The target is a C-type lectin domain-containing protein from the pikeperch, *Sander lucioperca*; the sequence used may be one domain of it. Proteins with this fold are best known for recognizing carbohydrates.

Target sequence: MLFTYTILSCFTSFCKLPLDSLFLSALLPLSLGFSRKYQYVNLLKTWKEAQSYCRENFADMATIETVEDGASVRKILLQSTYTWTWIGLYLDLRGWKWSDQSKASFRMWMSGEPNGGAGEPCAVGSVNGWNDVRCIDKRPFICSG

The site combines several kinds of surface. A helix contributes Trp47 and Lys48, strands contribute Tyr90, Leu91 and Cys122, and loops supply the rest: Asp92 to Gly95, Gly117 to Gly119, Pro121, and Arg134 to Ile136. It therefore offers greasy and aromatic patches, exposed backbone, and charges of both signs.

The binder is a 63-residue minibinder that meets this site with two helices and the loop after the second.

Starting binder sequence: MKVTADMTKDDLRPVSLEVYDRLVAKGKKAEADALEDQVRFKAYDAEDLDALKQRLRKLIAAL

This is the structural model for those sequences.
Amino acid sequence: MLFTYTILSCFTSFCKLPLDSLFLSALLPLSLGFSRKYQYVNLLKTWKEAQSYCRENFADMATIETVEDGASVRKILLQSTYTWTWIGLYLDLRGWKWSDQSKASFRMWMSGEPNGGAGEPCAVGSVNGWNDVRCIDKRPFICSG
Amino acid sequence: MKVTADMTKDDLRPVSLEVYDRLVAKGKKAEADALEDQVRFKAYDAEDLDALKQRLRKLIAAL
Repeated sequence: MLFTYTILSCFTSFCKLPLDSLFLSALLPLSLGFSRKYQYVNLLKTWKEAQSYCRENFADMATIETVEDGASVRKILLQSTYTWTWIGLYLDLRGWKWSDQSKASFRMWMSGEPNGGAGEPCAVGSVNGWNDVRCIDKRPFICSG
Repeated sequence: MKVTADMTKDDLRPVSLEVYDRLVAKGKKAEADALEDQVRFKAYDAEDLDALKQRLRKLIAAL
């Protein structure tokens, strides 16, 4: 998909020709950078219920490791009628952690966030960034495959 | 390590972490994880916060 339309504006068999032999090793790093898939779930659940749903039906709640991941999620959230949607970030006793245990340090907190301390140990996303909120409110959520 | 009546949820985090680590050290990871779930997913109103304080006092006394 990069550059993309000189290599990736193709949906023809011509673009597939070098794929199998040329890029077995190279595809892994490229796929990891662009392979996260997000699913918006328009069900109202607490953070813990959303986590269970995502783990049962997908891999886990959304983990956002890069600016590109953030952009992908933002495109989904632009279609939502809700301001706040659960993402997989939560505050454990040692700090903010991803539900899938990713070690990624990327953050898109809104200005002045997080500000709720231990009283707001779960994170929501919006088109304008992330906020910390109470985990027991019921909200739509994003899963990741 | 002491839990006082006027502690907020933020004040209780260092205490909860110390108790968590001690429970794990004694092989009681399931109890440690249950404490963390209580800290994270409960203790939003005064009744829940009091329950967390009492739970911590009991665990501290046993450790």

In helix 1, Lys9 and Asp10 hydrogen-bond to the backbone of target Ala118, Arg13 reaches the backbone of Asp92 and Leu93, Leu17 and Tyr20 cover Leu93, and Asp21 pairs with Arg94. In helix 2, Asp37 forms a salt bridge with Lys48, while Glu36, Arg40 and Phe41 lie against the target. Tyr44 follows in the loop.

Everything here is computed, not measured: a structure prediction model supplies both the poses and the interface score that settles each outcome, and no assay has been run. Each swap is made on the running best, which at first is the starting binder.

## Tyrosine 44 to arginine

The tyrosine 44 to arginine form of the binder is predicted to grip the target far less tightly, so the starting binder remains the running best. Tyr44 sits in the loop after helix 2, where it rests on target Pro121, Arg134 and Ile136 and its side chain hydrogen-bonds to the backbone of Cys135. For the arginine version the model finds no pose it trusts, so there are no new contacts to compare. A likely reason is charge: the swap brings a positive side chain close to the target's own Arg134.

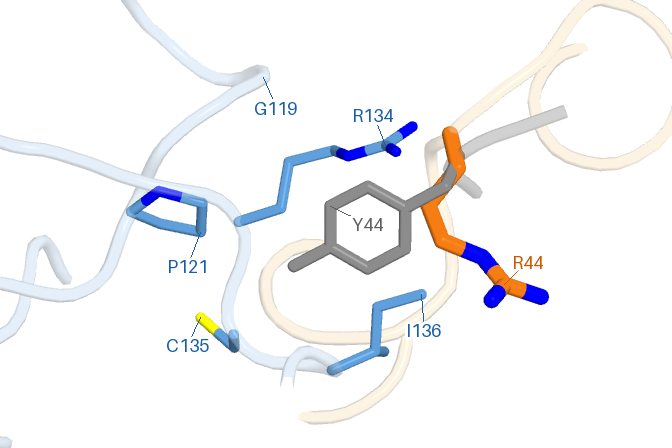
Close-up of tyrosine 44 to arginine, with the old side chain in gray, the new one in orange, and target residues Gly119, Pro121, Arg134, Cys135 and Ile136 in blue. In every panel, a dashed line is a polar contact in that particular model; only those that persist from model to model count as bonds in the text.

## Glutamate 36 to proline

Variant glutamate 36 to proline behaves, in the prediction, as a badly compromised binder, and the running best stands. Glu36 is in helix 2. It packs against target Leu93 and hydrogen-bonds to that residue's backbone, although its negative charge also lies close to Asp92. With proline the model again offers no reliable placement. Proline disrupts helices, so the damage probably reaches beyond this one side chain to the helix that carries much of the interface.

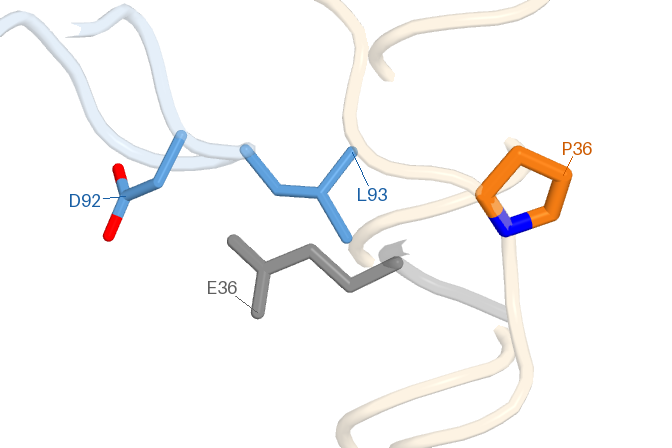
Close-up of glutamate 36 to proline, the variant laid onto the earlier design's pose, with target residues Asp92 and Leu93.

## Aspartate 10 to leucine

With aspartate 10 to leucine, the predicted hold of the binder on the target loosens greatly, and the swap is dropped. Asp10, in helix 1, has one job at the interface: its side chain hydrogen-bonds to the backbone of target Ala118. Leucine is nonpolar and cannot make that bond. No dependable pose emerges for the variant, so what leucine would touch instead is unknown, but the lost polar contact is a plausible cause.

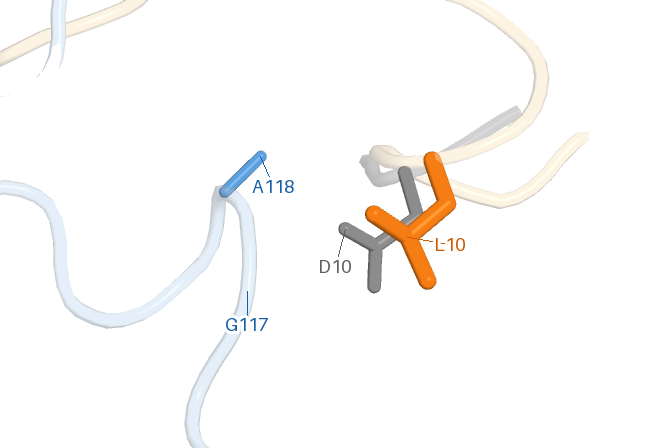
Close-up of aspartate 10 to leucine, with target residues Gly117 and Ala118.

## Valine 39 to phenylalanine

Basically, valine 39 to phenylalanine pushes predicted binding upward, and this design becomes the running best. Val39, in helix 2, makes only marginal contact with target Leu93. Phenylalanine packs properly against Leu93 and also reaches Ala118. Arg13 of the binder gives up its own packing on Ala118, yet the balance is favorable. The larger nonpolar side chain probably helps by covering more of this greasy patch.

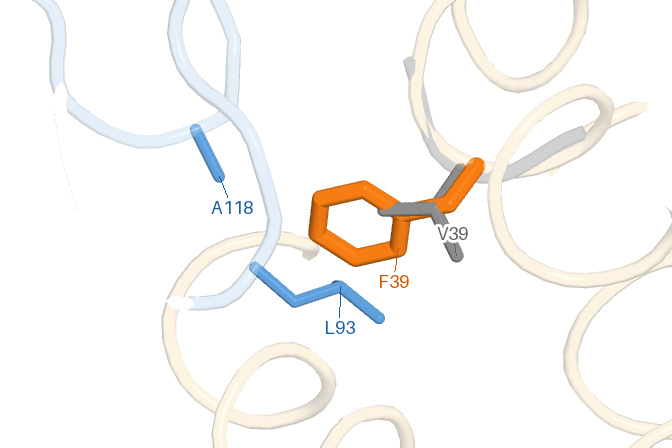
Close-up of valine 39 to phenylalanine, with target residues Leu93 and Ala118.

## Aspartate 37 to glutamate

The aspartate 37 to glutamate variant is set against the running best, and its predicted binding to the target is found to be about the same. It is not carried forward. Asp37, in helix 2, forms a salt bridge with target Lys48, and glutamate forms the same salt bridge. The two side chains carry the same negative charge and differ only in length, which would account for the small effect.

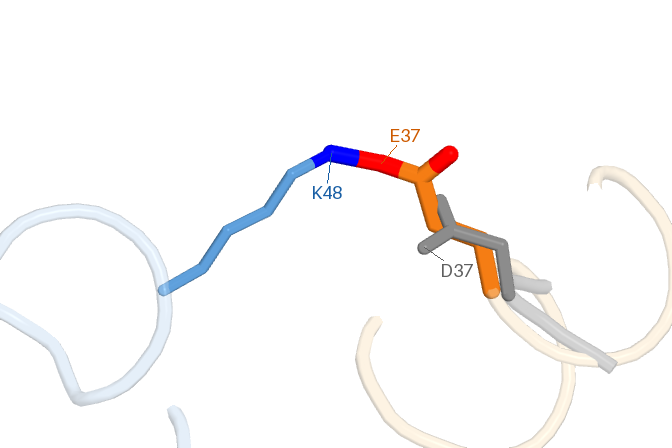
Close-up of aspartate 37 to glutamate, with target residue Lys48.

## Arginine 40 to tryptophan

The arginine 40 to tryptophan form of the binder is predicted to grip the target far less tightly, and the running best is unchanged. Arg40, in helix 2, packs against target Tyr90, Asp92 and Pro121, and its side chain hydrogen-bonds to the backbone of Leu91. Tryptophan leaves the model without a credible pose, so the contacts cannot show what fails. One possibility is that so bulky a side chain is hard to accommodate here.

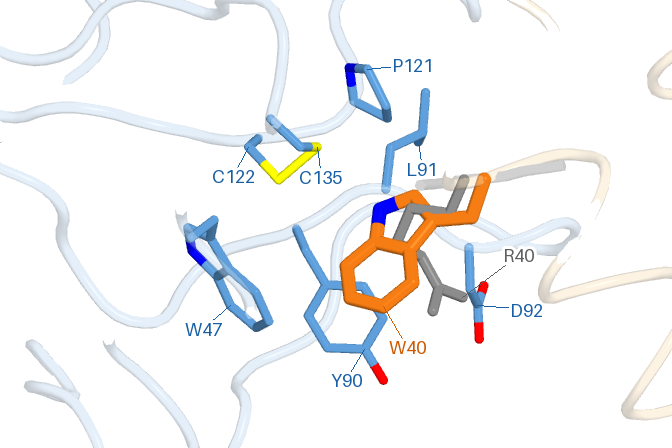
Close-up of arginine 40 to tryptophan, with target residues Trp47, Tyr90, Leu91, Asp92, Pro121, Cys122 and Cys135.

## Arginine 40 to isoleucine

Variant arginine 40 to isoleucine behaves as a much improved binder in the prediction, and it becomes the running best, keeping phenylalanine 39. Isoleucine rests on the same target residues as the arginine did: Tyr90, Asp92 and Pro121. It gives up the hydrogen bond to the backbone of Leu91, and Ser16 in helix 1 loses its contact with Leu93. The gain comes despite those losses, perhaps because a compact nonpolar side chain suits the tyrosine and proline better than a charged one.

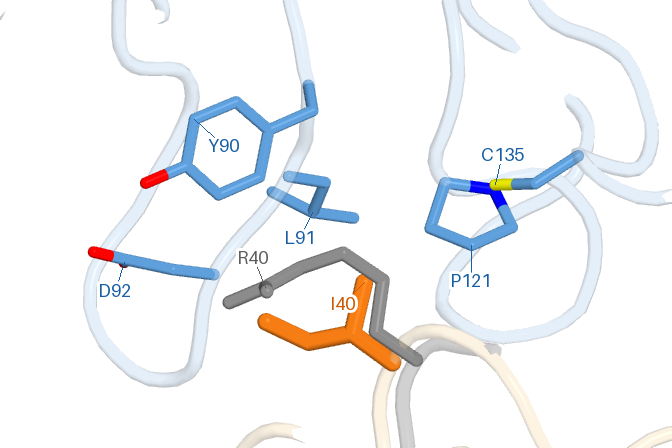
Close-up of arginine 40 to isoleucine, with target residues Tyr90, Leu91, Asp92, Pro121 and Cys135.

## Lysine 9 to arginine

With lysine 9 to arginine, the predicted hold of the binder on the target loosens greatly, and lysine stays. Lys9, in helix 1, packs on target Ala118 and hydrogen-bonds to its backbone. Arginine keeps both contacts and adds packing on Gly119, and the positive charge is retained too. On paper this looks like an even trade or better. The contacts do not explain the drop; all they show is that a conservative swap with a fuller contact list can still score badly.

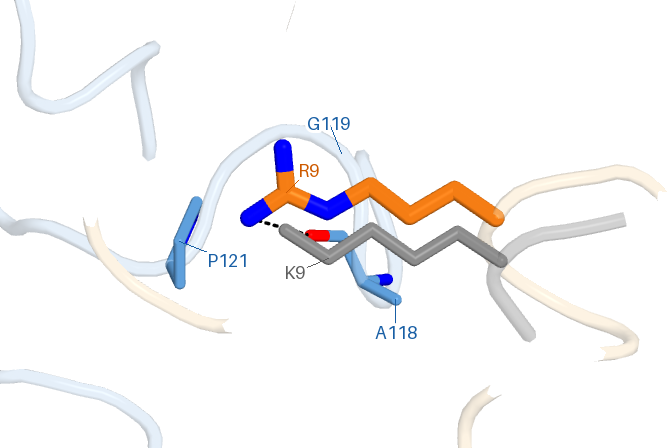
Close-up of lysine 9 to arginine, with target residues Ala118, Gly119 and Pro121.

## Phenylalanine 41 to aspartate

Basically, phenylalanine 41 to aspartate pushes predicted binding sharply downward, and the running best holds. Phe41, in helix 2, packs on target Trp47, Lys48, Cys122 and Cys135. Aspartate touches only Lys48. Nearby, Ile40 loses its contact with Pro121, while Ser16 regains one with Leu93. Aspartate's charge is opposite to that of Lys48, but this does not make up the difference, probably because a small, charged side chain is a poor match for the nonpolar surface that Phe41 covered.

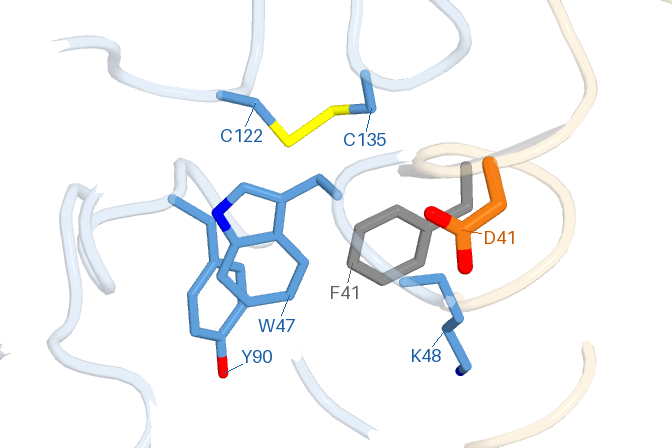
Close-up of phenylalanine 41 to aspartate, with target residues Trp47, Lys48, Tyr90, Cys122 and Cys135.

## Tyrosine 20 to methionine

The tyrosine 20 to methionine variant is set against the running best, and its predicted binding to the target is found to be inferior. Tyr20, in helix 1, packs on target Leu93. Methionine loses that packing and only grazes Arg94. Around it, Ile40 picks up a contact with Leu93, while Arg13 loses its hydrogen bond to the Leu93 backbone. Methionine is nonpolar as well, so greasiness alone does not seem to be enough; the aromatic ring may be what suits this spot.

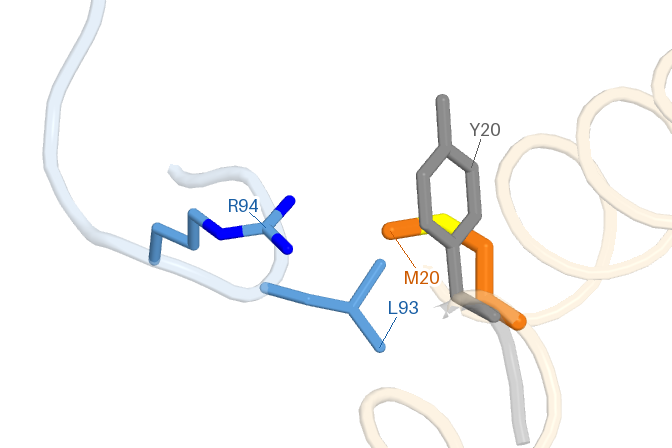
Close-up of tyrosine 20 to methionine, with target residues Leu93 and Arg94.

## Phenylalanine 41 to glycine

The phenylalanine 41 to glycine form of the binder is predicted to grip the target far less tightly, and phenylalanine is kept. Glycine has no side chain to offer, and all four of Phe41's contacts, with target Trp47, Lys48, Cys122 and Cys135, disappear; only a faint touch on Ile136 replaces them. Other contacts go too: Asp37 loses its salt bridge with Lys48, Arg13 its packing on Leu91, and Ile40 its packing on Pro121. Ser16 gains Leu93. The simplest reading is that the interface misses the bulk of the ring.

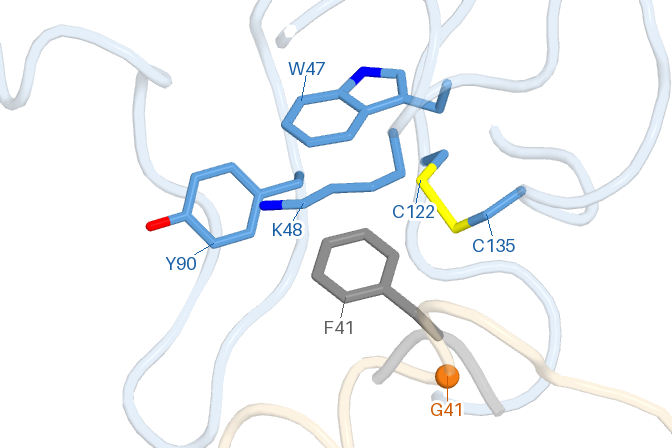
Close-up of phenylalanine 41 to glycine, with target residues Trp47, Lys48, Tyr90, Cys122 and Cys135.

## Leucine 17 to glutamine

Variant leucine 17 to glutamine behaves as a compromised binder in the prediction, and it is set aside. Leu17, in helix 1, packs on target Leu93 and Arg94. Glutamine is of similar size and stays against Arg94, but it loses Leu93. That fits a simple idea: a polar side chain is a weaker partner for a leucine than another leucine is.

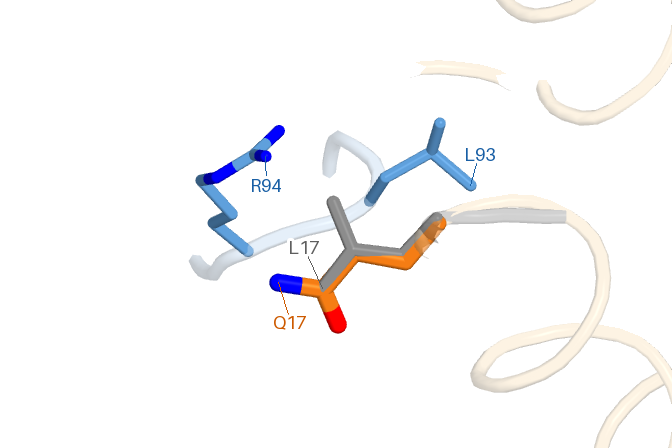
Close-up of leucine 17 to glutamine, with target residues Leu93 and Arg94.

## Glutamate 36 to glutamine

With glutamate 36 to glutamine, the predicted hold of the binder on the target is about unchanged, so the running best keeps its glutamate. In the running best, Glu36 packs on target Leu93 with its negative charge near that of Asp92. Glutamine removes the like charge, keeps the packing and hydrogen-bonds to the backbone of Leu93; Ser16 also touches Leu93 again. These look like improvements, yet the prediction barely responds, and the contacts do not say why.

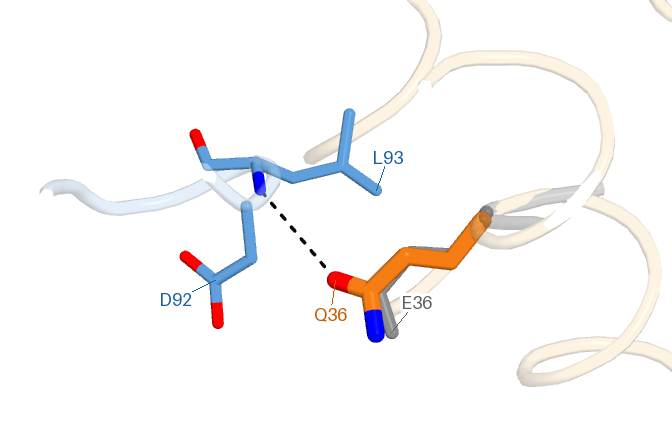
Close-up of glutamate 36 to glutamine, with target residues Asp92 and Leu93.

## Phenylalanine 39 to isoleucine

Basically, phenylalanine 39 to isoleucine pushes predicted binding downward, and phenylalanine stays. Phe39 packs on target Leu93 and Ala118. Isoleucine holds on to Leu93 but no longer reaches Ala118. Arg13 takes up packing on Ala118 and Phe41 adds Tyr90, but these gains do not rescue the design. Isoleucine is nonpolar too, so the smaller size of the side chain is the likelier problem.

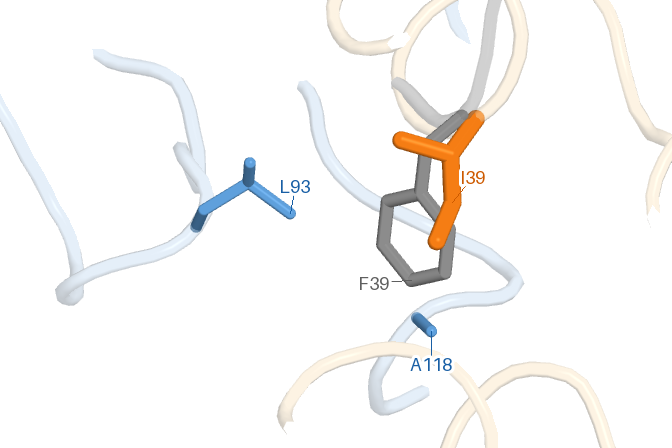
Close-up of phenylalanine 39 to isoleucine, with target residues Leu93 and Ala118.

## Phenylalanine 41 to leucine

The phenylalanine 41 to leucine variant is set against the running best, and its predicted binding to the target is found to be far inferior. Leucine still packs on target Lys48 and Cys135 but loses Trp47 and Cys122. The salt bridge between Asp37 and Lys48 is lost as well, while Ser16 gains Leu93. Since leucine is itself nonpolar, the position seems to need the size or the aromatic character of phenylalanine.

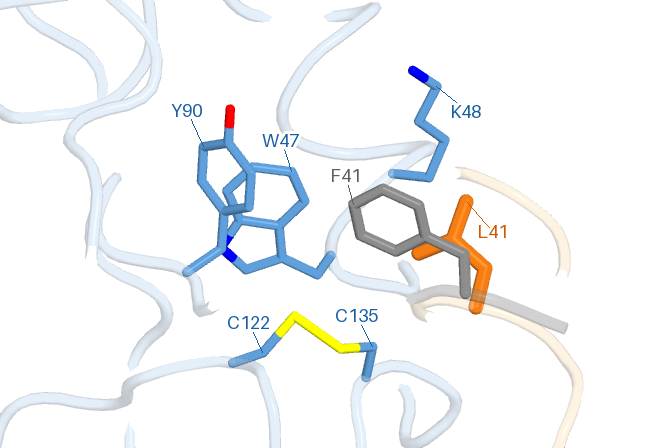
Close-up of phenylalanine 41 to leucine, with target residues Trp47, Lys48, Tyr90, Cys122 and Cys135.

## Tyrosine 44 to serine

The tyrosine 44 to serine form of the binder is predicted to grip the target about as tightly as the running best, which is left as it was. In the running best, Tyr44 packs on target Arg134 and Ile136 and hydrogen-bonds to the backbone of Cys135. Serine loses the hydrogen bond and merely brushes Arg134 and Ile136. So little change after so much lost contact suggests that Tyr44 contributes little, and that a small, uncharged side chain is tolerated here.

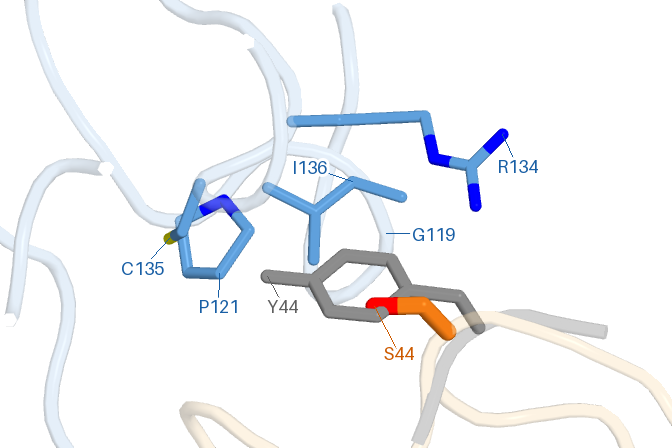
Close-up of tyrosine 44 to serine, with target residues Gly119, Pro121, Arg134, Cys135 and Ile136.

## What this target wants from a binder

The overall best is the starting binder with two swaps, valine 39 to phenylalanine and arginine 40 to isoleucine. It is predicted to bind far better than the start.

Final binder sequence: MKVTADMTKDDLRPVSLEVYDRLVAKGKKAEADALEDQFIFKAYDAEDLDALKQRLRKLIAAL

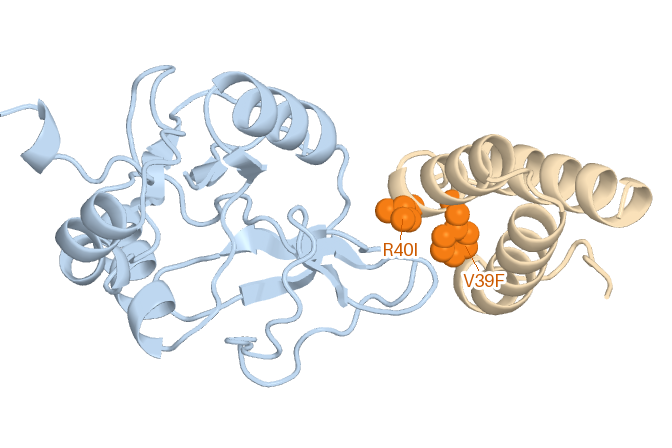
The whole final complex, with the target in pale blue, the binder in pale orange, and the side chains that differ from the start shown as orange spheres.

The predictions favor a nonpolar core on helix 2. Position 41 is the most consistently demanding: facing Trp47, Lys48, Cys122 and Cys135, it wants phenylalanine, and aspartate, glycine and leucine all cost a great deal. Position 39 wants a large nonpolar side chain over Leu93 and Ala118, where phenylalanine is preferred to both valine and isoleucine. Position 40, against Tyr90, Asp92 and Pro121, favors compact, nonpolar isoleucine over arginine, while tryptophan fares very badly.

Helix 1 supports that core. Leucine at 17 and tyrosine at 20 cover Leu93, and the one replacement tried at each is predicted to weaken binding. Aspartate at 10 and lysine at 9 both serve the backbone of Ala118 and are best left alone, although the penalty for arginine at 9 remains unexplained.

Other positions are more forgiving. Position 37 needs a negative charge to pair with Lys48, and aspartate or glutamate will do. Position 36 accepts glutamate or glutamine but not proline, which is best kept out of the middle of this helix. Position 44 tolerates tyrosine or serine, whereas arginine, next to the target's Arg134, is best avoided.

The broader lesson is to fill the greasy patches with side chains of the right size, keep the polar contacts to Ala118 and Lys48, and treat a longer contact list as a hint, not a guarantee.